# Designing a minibinder against a Campylobacter restriction endonuclease subunit S

The target is restriction endonuclease subunit S from Campylobacter, and the sequence shown may be only one domain of it. In type I restriction systems, this subunit recognizes the DNA sequence. The binder is a 63-residue minibinder made of three helices.

Target: MDSEFLSSFNKTIKEYALSNPIFKLSIGKRVLNNELLENGQIPVYSANVLEVFGFVNKEILQDYDNDSVLWGIDGDWMVGFIPKNKKFYPTDHCGVLRVDDTKINAKYISFILNEAGKKQGFSRKLRASIDRIKALRVKLPSLEFQDQIADITDKIEKKSMNIK

Starting binder: MSRERRREEQREIERAFREVLRAARRAEGPDGERALRLLERILASGEDPEEDIEELERILRRR

Every structure and every affinity change below was computed by a model judging predicted interfaces; nothing was measured in a lab.

The site is built mostly from target helices. One near the start of the chain offers F5, L6, F9 and T12. Another stretch offers Y108, I112, E115 and K119, and a third offers F145, Q148, I149, I152 and I156. The strand residues E15 and R137 to K139 lie at one edge. The site is therefore greasy in the middle, with charges around it. Binder helix 1 lay across F9 and F145, helix 2 ran along I112, E115 and I156, and helix 3 reached L6. Each variant below carried several changes at once, made on the current lead.

## I13M/A24L/R41H

The variant with I13M, A24L and R41H had increased predicted affinity and became the current lead. Binder I13, on helix 1, had touched target S8, F9 and T12; M13 kept F9 and T12. Position 24 stayed at the margin of target I152 with either side chain. On helix 2, R41 had rested against target E115 and K119, while H41 kept only K119, along with the hydrogen bond from its backbone to K119. Histidine carries less positive charge than arginine, which may have eased matters beside K119, but the three changes were not separated.

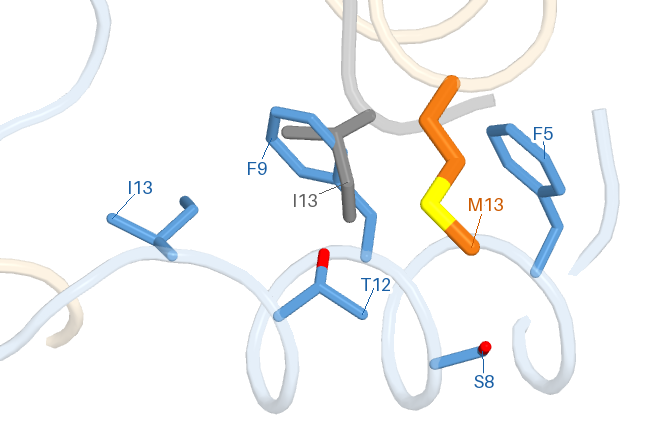
Close-up of I13M, with the old side chain in gray, the new one in orange and target residues F5, S8, F9, T12 and I13 in blue. Each close-up shows one of several predicted models, with close polar atoms joined by dashes; a bond that most other predictions lack is treated as absent in the text.

## F17W/L21K/S45Q

With F17W, L21K and S45Q together, predicted affinity decreased sharply, and the current lead stayed. The model could no longer place the complex reliably, so the new side chains have no contacts to read. Before the change, binder F17 lay against target F9, P141, F145 and I149, L21 covered F145, Q148 and I149, and S45 sat loosely near E15 and K139. A likely contributor is L21K, which brought a positive charge to a mostly greasy patch.

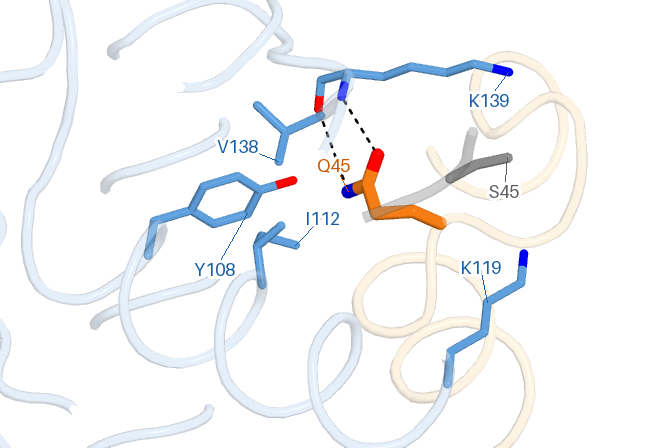
Close-up of S45Q near target residues Y108, I112, K119, V138 and K139.

## E12I/R37I/E47I

Swapping three charged residues for isoleucine, as E12I, R37I and E47I, gave a large decrease in predicted affinity. The current lead was kept, and again the complex had no dependable placement. Binder R37 had formed a salt bridge with target E157, while E12 and E47 had only loose contact with F5 and K119. Isoleucine cannot form a salt bridge, and three greasy side chains may suit the charged rim of the site poorly. Which change did the most harm is unknown.

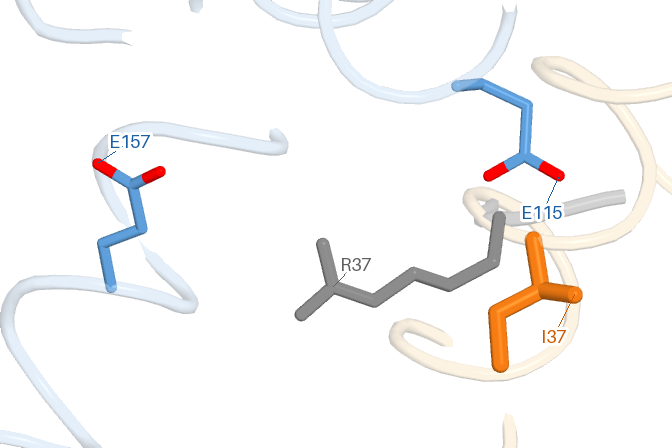
Close-up of R37I with target residues E115 and E157.

## G32K/E40L/R58E

The variant with G32K, E40L and R58E showed increased predicted affinity and replaced the current lead. Binder E40, on helix 2, had touched target I112 and hydrogen-bonded to T153, but it also sat close to E115, another negative charge. L40 gave up the hydrogen bond and lay against E115 without that clash of charges, which probably helped. K32 gained contact with target I156, where glycine had none. Position 58 faced no steady partner before or after.

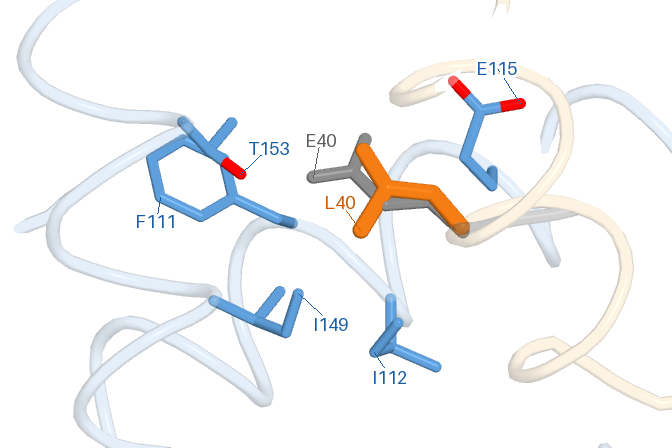
Close-up of E40L with target residues F111, I112, E115, I149 and T153.

## R18A/R25K/R37Q

R18A, R25K and R37Q together left predicted affinity about the same, so the current lead stayed. Binder R18 had no steady contact to lose. K25 kept the hydrogen bond to target Q148 but dropped the contact with I152. R37 had bridged to target E115 and E157 while sitting close to K118, and Q37 only grazed E115. Losing the attraction to the two acids may have been offset by losing the repulsion from K118.

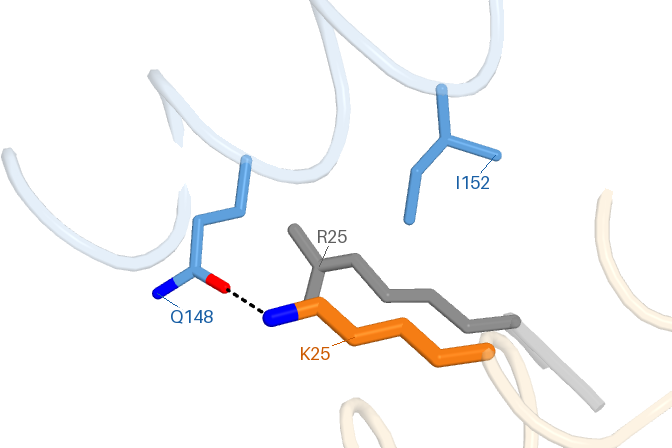
Close-up of R25K with target residues Q148 and I152.

## M13V/I42L/L43I

Predicted affinity decreased sharply when M13V, I42L and L43I were combined, and the current lead was retained. V13 and L42 kept most of their surroundings: target F9, T12 and I13 for the first, K139 and now N10 for the second. Binder L43 changed more. It had sat among target Y108, I112 and K139 and shared a backbone-to-backbone hydrogen bond with K139. I43 touched F9 and I112 instead, and that hydrogen bond was gone. Isoleucine is as greasy as leucine, so its different, branched shape may be the problem.

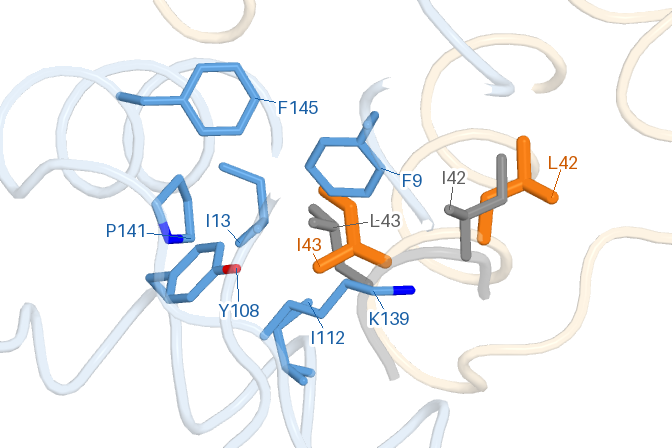
Close-up of L43I and I42L with target residues F9, I13, Y108, I112, K139, P141 and F145.

## E19F/L39F/L43S

This variant, with E19F, L39F and L43S, had decreased predicted affinity, and the current lead held. Two changes added contact: F19 reached target D2 and F5, and F39 touched F9 and F145 as well as I149. S43 kept the backbone hydrogen bond with target K139 but lost its side-chain contact with Y108, I112 and K139. A small polar serine probably fills that greasy pocket poorly, and the added aromatic rings did not make up the difference.

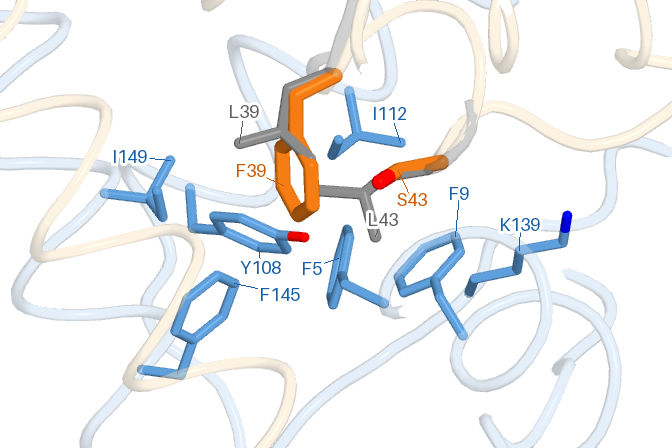
Close-up of L43S and L39F with target residues F5, F9, Y108, I112, K139, F145 and I149.

## E19V/L36R/L60R

E19V, L36R and L60R brought a large decrease in predicted affinity, leaving the current lead in place. On paper the variant gained charge pairs, with R36 bridging to target E157 and R60 to target D2. R36 also stayed against T153 and I156, where L36 had been. V19 lost its slight contact with M1, and binder E33 moved off I156. Placing a charge beside greasy I156 may cost more than the new salt bridge returns.

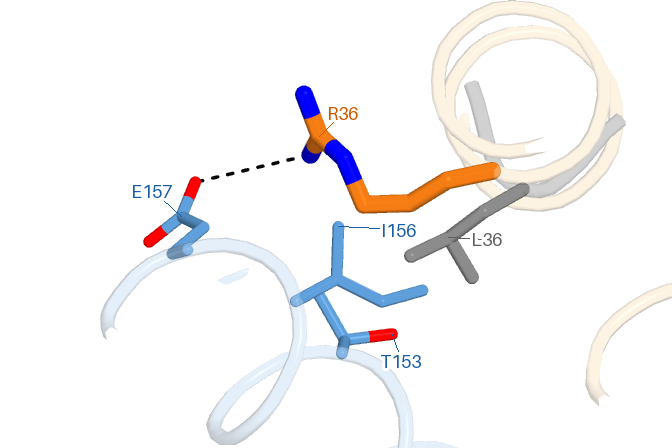
Close-up of L36R with target residues T153, I156 and E157.

## R25K/L39I/H41E

Predicted affinity was about the same with R25K, L39I and H41E, so none of them was carried forward. K25 again kept target Q148 and lost I152. I39 moved from I149 to F145, trading one greasy neighbor for another. E41 lay against target E115, a like charge, yet its backbone still hydrogen-bonded to K119. That bond does not depend on the side chain, which may be why position 41 tolerated the swap.

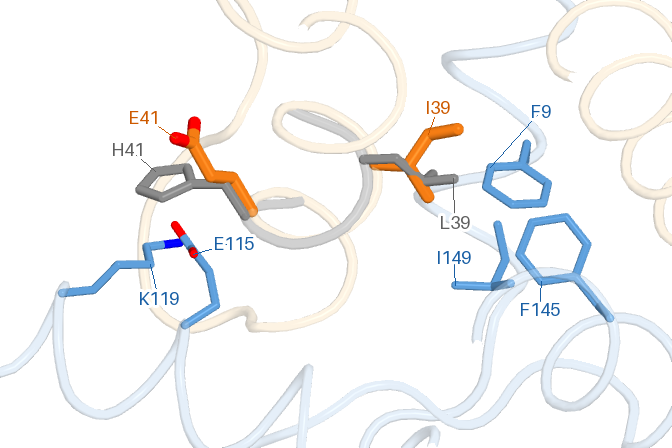
Close-up of H41E and L39I with target residues F9, E115, K119, F145 and I149.

## A16S/L21R/I42E

Combining A16S, L21R and I42E decreased predicted affinity by a large margin, and the current lead was unchanged. The model lost its grip on how the two proteins fit together. Previously binder A16 touched target F5, L21 covered F145 and Q148, and I42 sat near K139. All three changes added polarity, two of them with full charges. Arginine beside F145 is a plausible culprit, but the trial cannot isolate it.

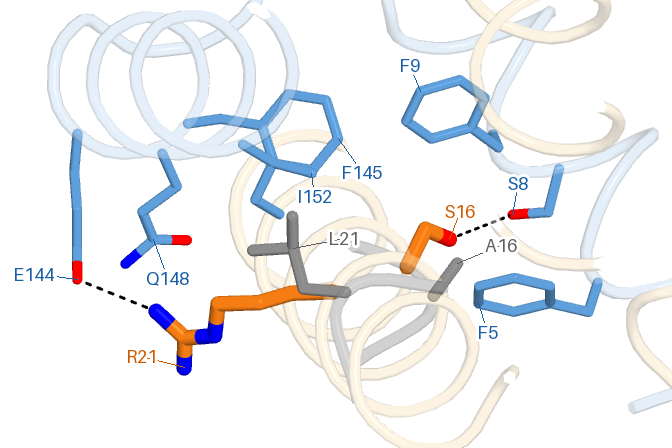
Close-up of L21R and A16S with target residues F5, S8, F9, E144, F145, Q148 and I152.

## V20I/L36M/E57H

For V20I, L36M and E57H, predicted affinity hardly moved, and the current lead stayed. I20 exchanged target M1 and F5 for L6 and F9. M36 kept T153 and I156 and added I152. On helix 3, E57 had hydrogen-bonded to the backbone of target L6; H57 did the same with M1 and S3 and also touched D2. Greasy side chains replaced greasy ones at 20 and 36, which fits the small effect.

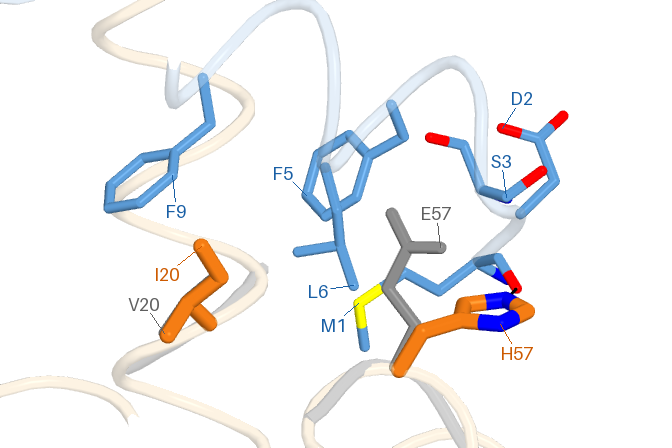
Close-up of E57H and V20I with target residues M1, D2, S3, F5, L6 and F9.

## F17W/E33V/L43E

F17W, E33V and L43E together decreased predicted affinity, and the current lead remained. W17 held the same neighbors as F17: target F9, I13, P141 and F145. V33 had a weaker hold on I156 than E33 did. E43 kept the backbone hydrogen bond with target K139 and lay against that lysine, but it abandoned Y108 and I112. A charged side chain is a poor match for those greasy surroundings, and being near K139 apparently did not compensate.

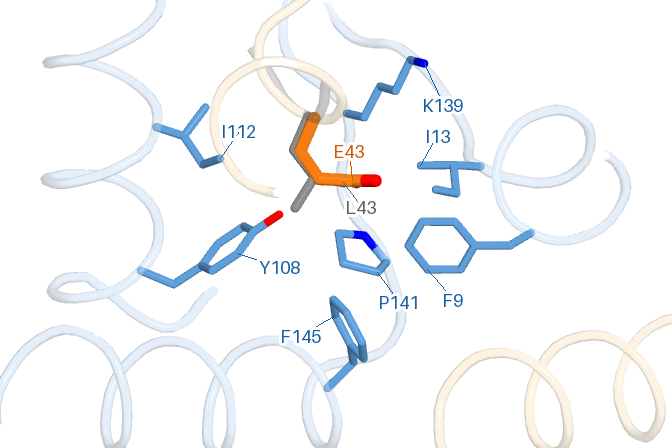
Close-up of L43E with target residues F9, I13, Y108, I112, K139, P141 and F145.

## A16S/L39Q/L60I

The variant with A16S, L39Q and L60I had decreased predicted affinity, so it was set aside. S16 shifted from target F5 to F9. Q39 left I149 and formed a hydrogen bond to N10, while I60 traded a faint contact with M1 for one with L6. Exchanging greasy contact at 39 for a polar one may have been a net loss. M13 and L24 also lost contact with T12 and I152, so the cause is shared or unclear.

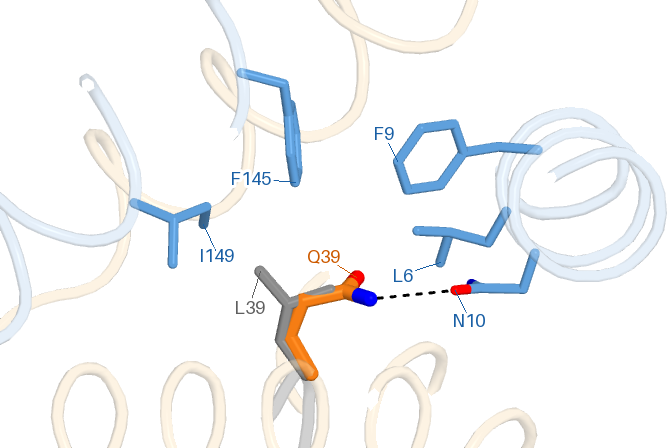
Close-up of L39Q with target residues L6, F9, N10, F145 and I149.

## E9I/R15H/L40M

E9I, R15H and L40M gave decreased predicted affinity, and the current lead was kept. This is puzzling from the contacts alone. M40 reached target F111, I112, I149 and T153 as well as E115, which was more than L40 managed. I9 and H15 had no steady partner. Elsewhere, L24 lost I152 and L36 lost T153. The contacts do not settle the matter, though they do show that wider reach is no guarantee of a better prediction.

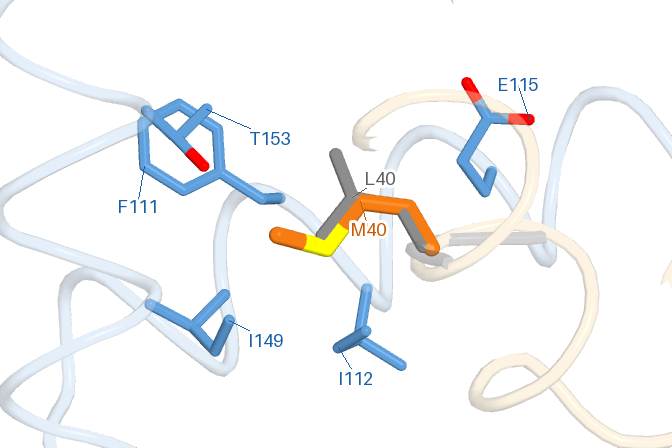
Close-up of L40M with target residues F111, I112, E115, I149 and T153.

## E12Y/A44R/S45L

With E12Y, A44R and S45L, predicted affinity decreased sharply, the complex could not be placed with any confidence, and the current lead stood. Binder A44 had sat directly against target E115 and A116. S45, in the loop after helix 2, had hydrogen-bonded to E15 and touched R137. Arginine is far bulkier than alanine and may not fit at 44, while leucine cannot replace the hydrogen bond at 45. Either could have contributed.

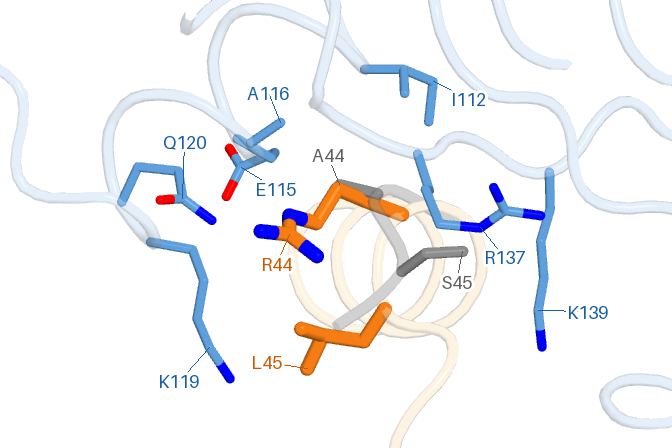
Close-up of A44R and S45L with target residues I112, E115, A116, K119, Q120, R137 and K139.

## E33K/L43I/L56A

Predicted affinity again took a large drop with E33K, L43I and L56A, and the current lead did not change. The whole binder shifted on the target. I43 touched F9, Y108, I112, F145 and I149 but lost K139, including the backbone hydrogen bond. K33 left I156 for S160, and position 56 had no steady contact either way. As in the earlier variant with L43I, isoleucine's shape may be at fault, although the other changes cannot be excluded.

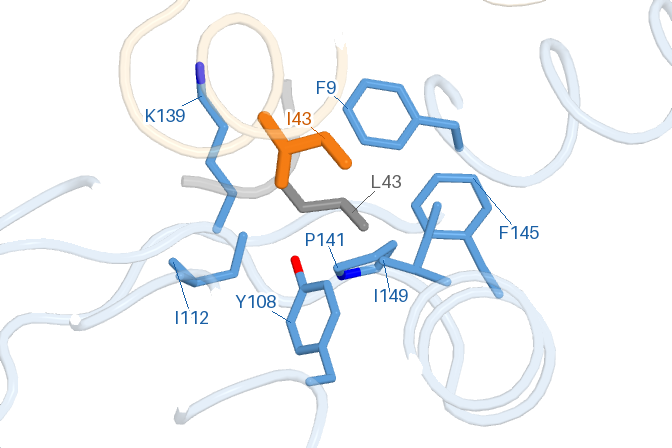
Close-up of L43I with target residues F9, Y108, I112, K139, P141, F145 and I149.

## K32R/L56F/E57L

K32R, L56F and E57L decreased predicted affinity, so the current lead carried on. R32 stayed against target I156, just as K32 had. F56 gained contact with L6, and L57 spread over M1, D2, S3 and L6 while giving up the hydrogen bond to the backbone of L6. The added greasy contact did not help, and the contacts do not show why.

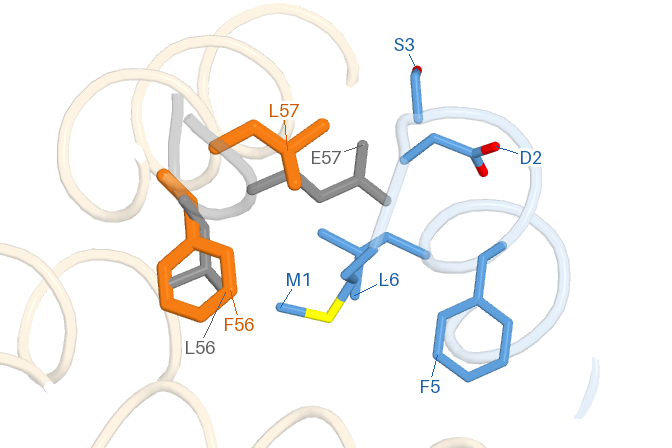
Close-up of E57L and L56F with target residues M1, D2, S3, F5 and L6.

## F17L/R18A/S45G

The variant with F17L, R18A and S45G had increased predicted affinity and became the current lead. L17 kept target F9, P141 and F145, losing only I13. A18 came to rest against F145, where R18 had no steady contact. G45 lost the side-chain hydrogen bond to E15, but its backbone formed one to K119. A small, uncharged residue beside F145 may have helped, though R18A had done little in different company, so credit stays with the set.

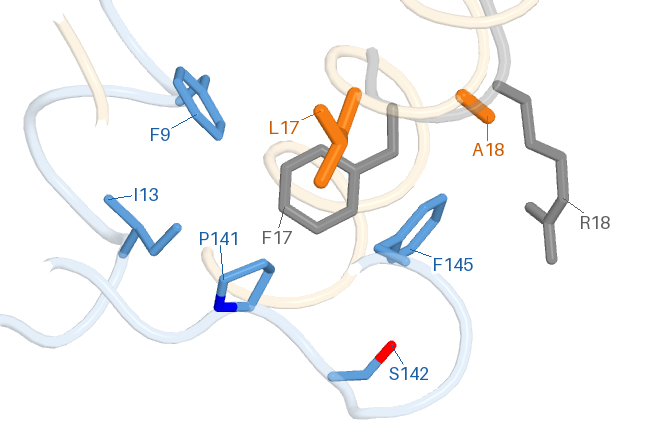
Close-up of F17L and R18A with target residues F9, I13, P141, S142 and F145.

## M13Q/E19R/E57L

M13Q, E19R and E57L left predicted affinity about the same, and the current lead was kept. Q13 left target F9 and I13 for T12. R19 firmed up its contact with F5, and L57 exchanged S3 for M1 and F5 while keeping L6. These look like even trades at positions that can accept either polar or greasy side chains.

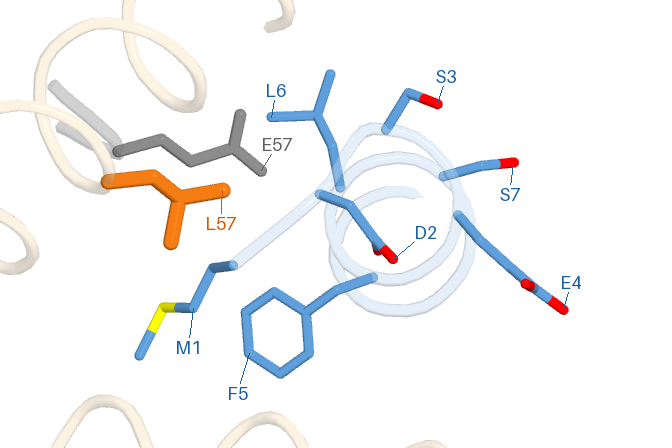
Close-up of E57L with target residues M1, D2, S3, E4, F5, L6 and S7.

## The best design

The best design overall was the variant that introduced F17L, R18A and S45G on top of the earlier I13M, A24L, R41H, G32K, E40L and R58E. Its predicted affinity was far higher than the starting design's, and its predicted interface was confident.

Best binder: MSRERRREEQREMERALAEVLRALRRAEGPDKERALRLLLHILAGGEDPEEDIEELEEILRRR

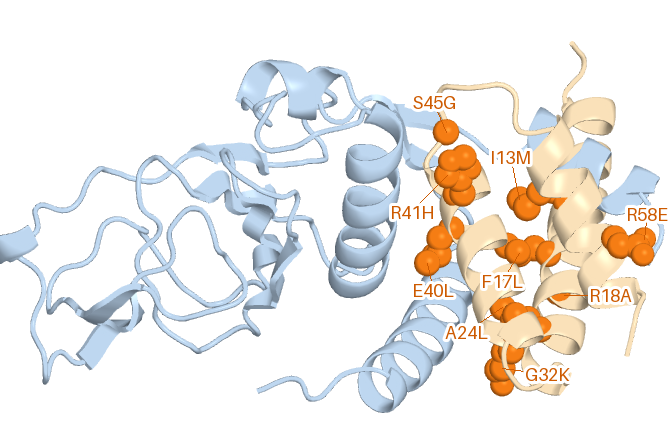
The whole final complex, with the target in pale blue, the binder in pale orange and the side chains that differ from the start as orange spheres.

## What this target wants from a binder

The predictions favor a greasy core with polar residues at its rim. On helix 1, L17 and L21 cover target F9 and F145. Leucine served well at 17, while tryptophan appeared only in variants that lost ground. At 21, both variants with a positive charge lost a dependable placement.

On helix 2, position 43 gives the most consistent signal: keep leucine. Isoleucine, serine and glutamate all appeared in weaker variants, although never alone. Position 36 wants a greasy side chain against T153 and I156; methionine was tolerated, and the variant with arginine fell sharply. Leucine at 40 avoids setting a negative charge beside E115. Position 39 accepted isoleucine, but phenylalanine and glutamine came with losses. A44 is best left small.

The rim is more forgiving. Lysine can stand in for arginine at 25, and histidine or glutamate can occupy 41, where the backbone bonds to K119. Glutamine was tolerated at 37, but isoleucine there came with a large loss. Glycine worked at 45, whereas glutamine and leucine appeared in failing sets. Position 57 took histidine without harm and leucine with mixed results.

The main things to avoid are charges facing F145, I112 or I156, bulk at 44, and the assumption that more contact means stronger predicted binding. Because the changes came in threes, each of these lessons deserves a test on its own.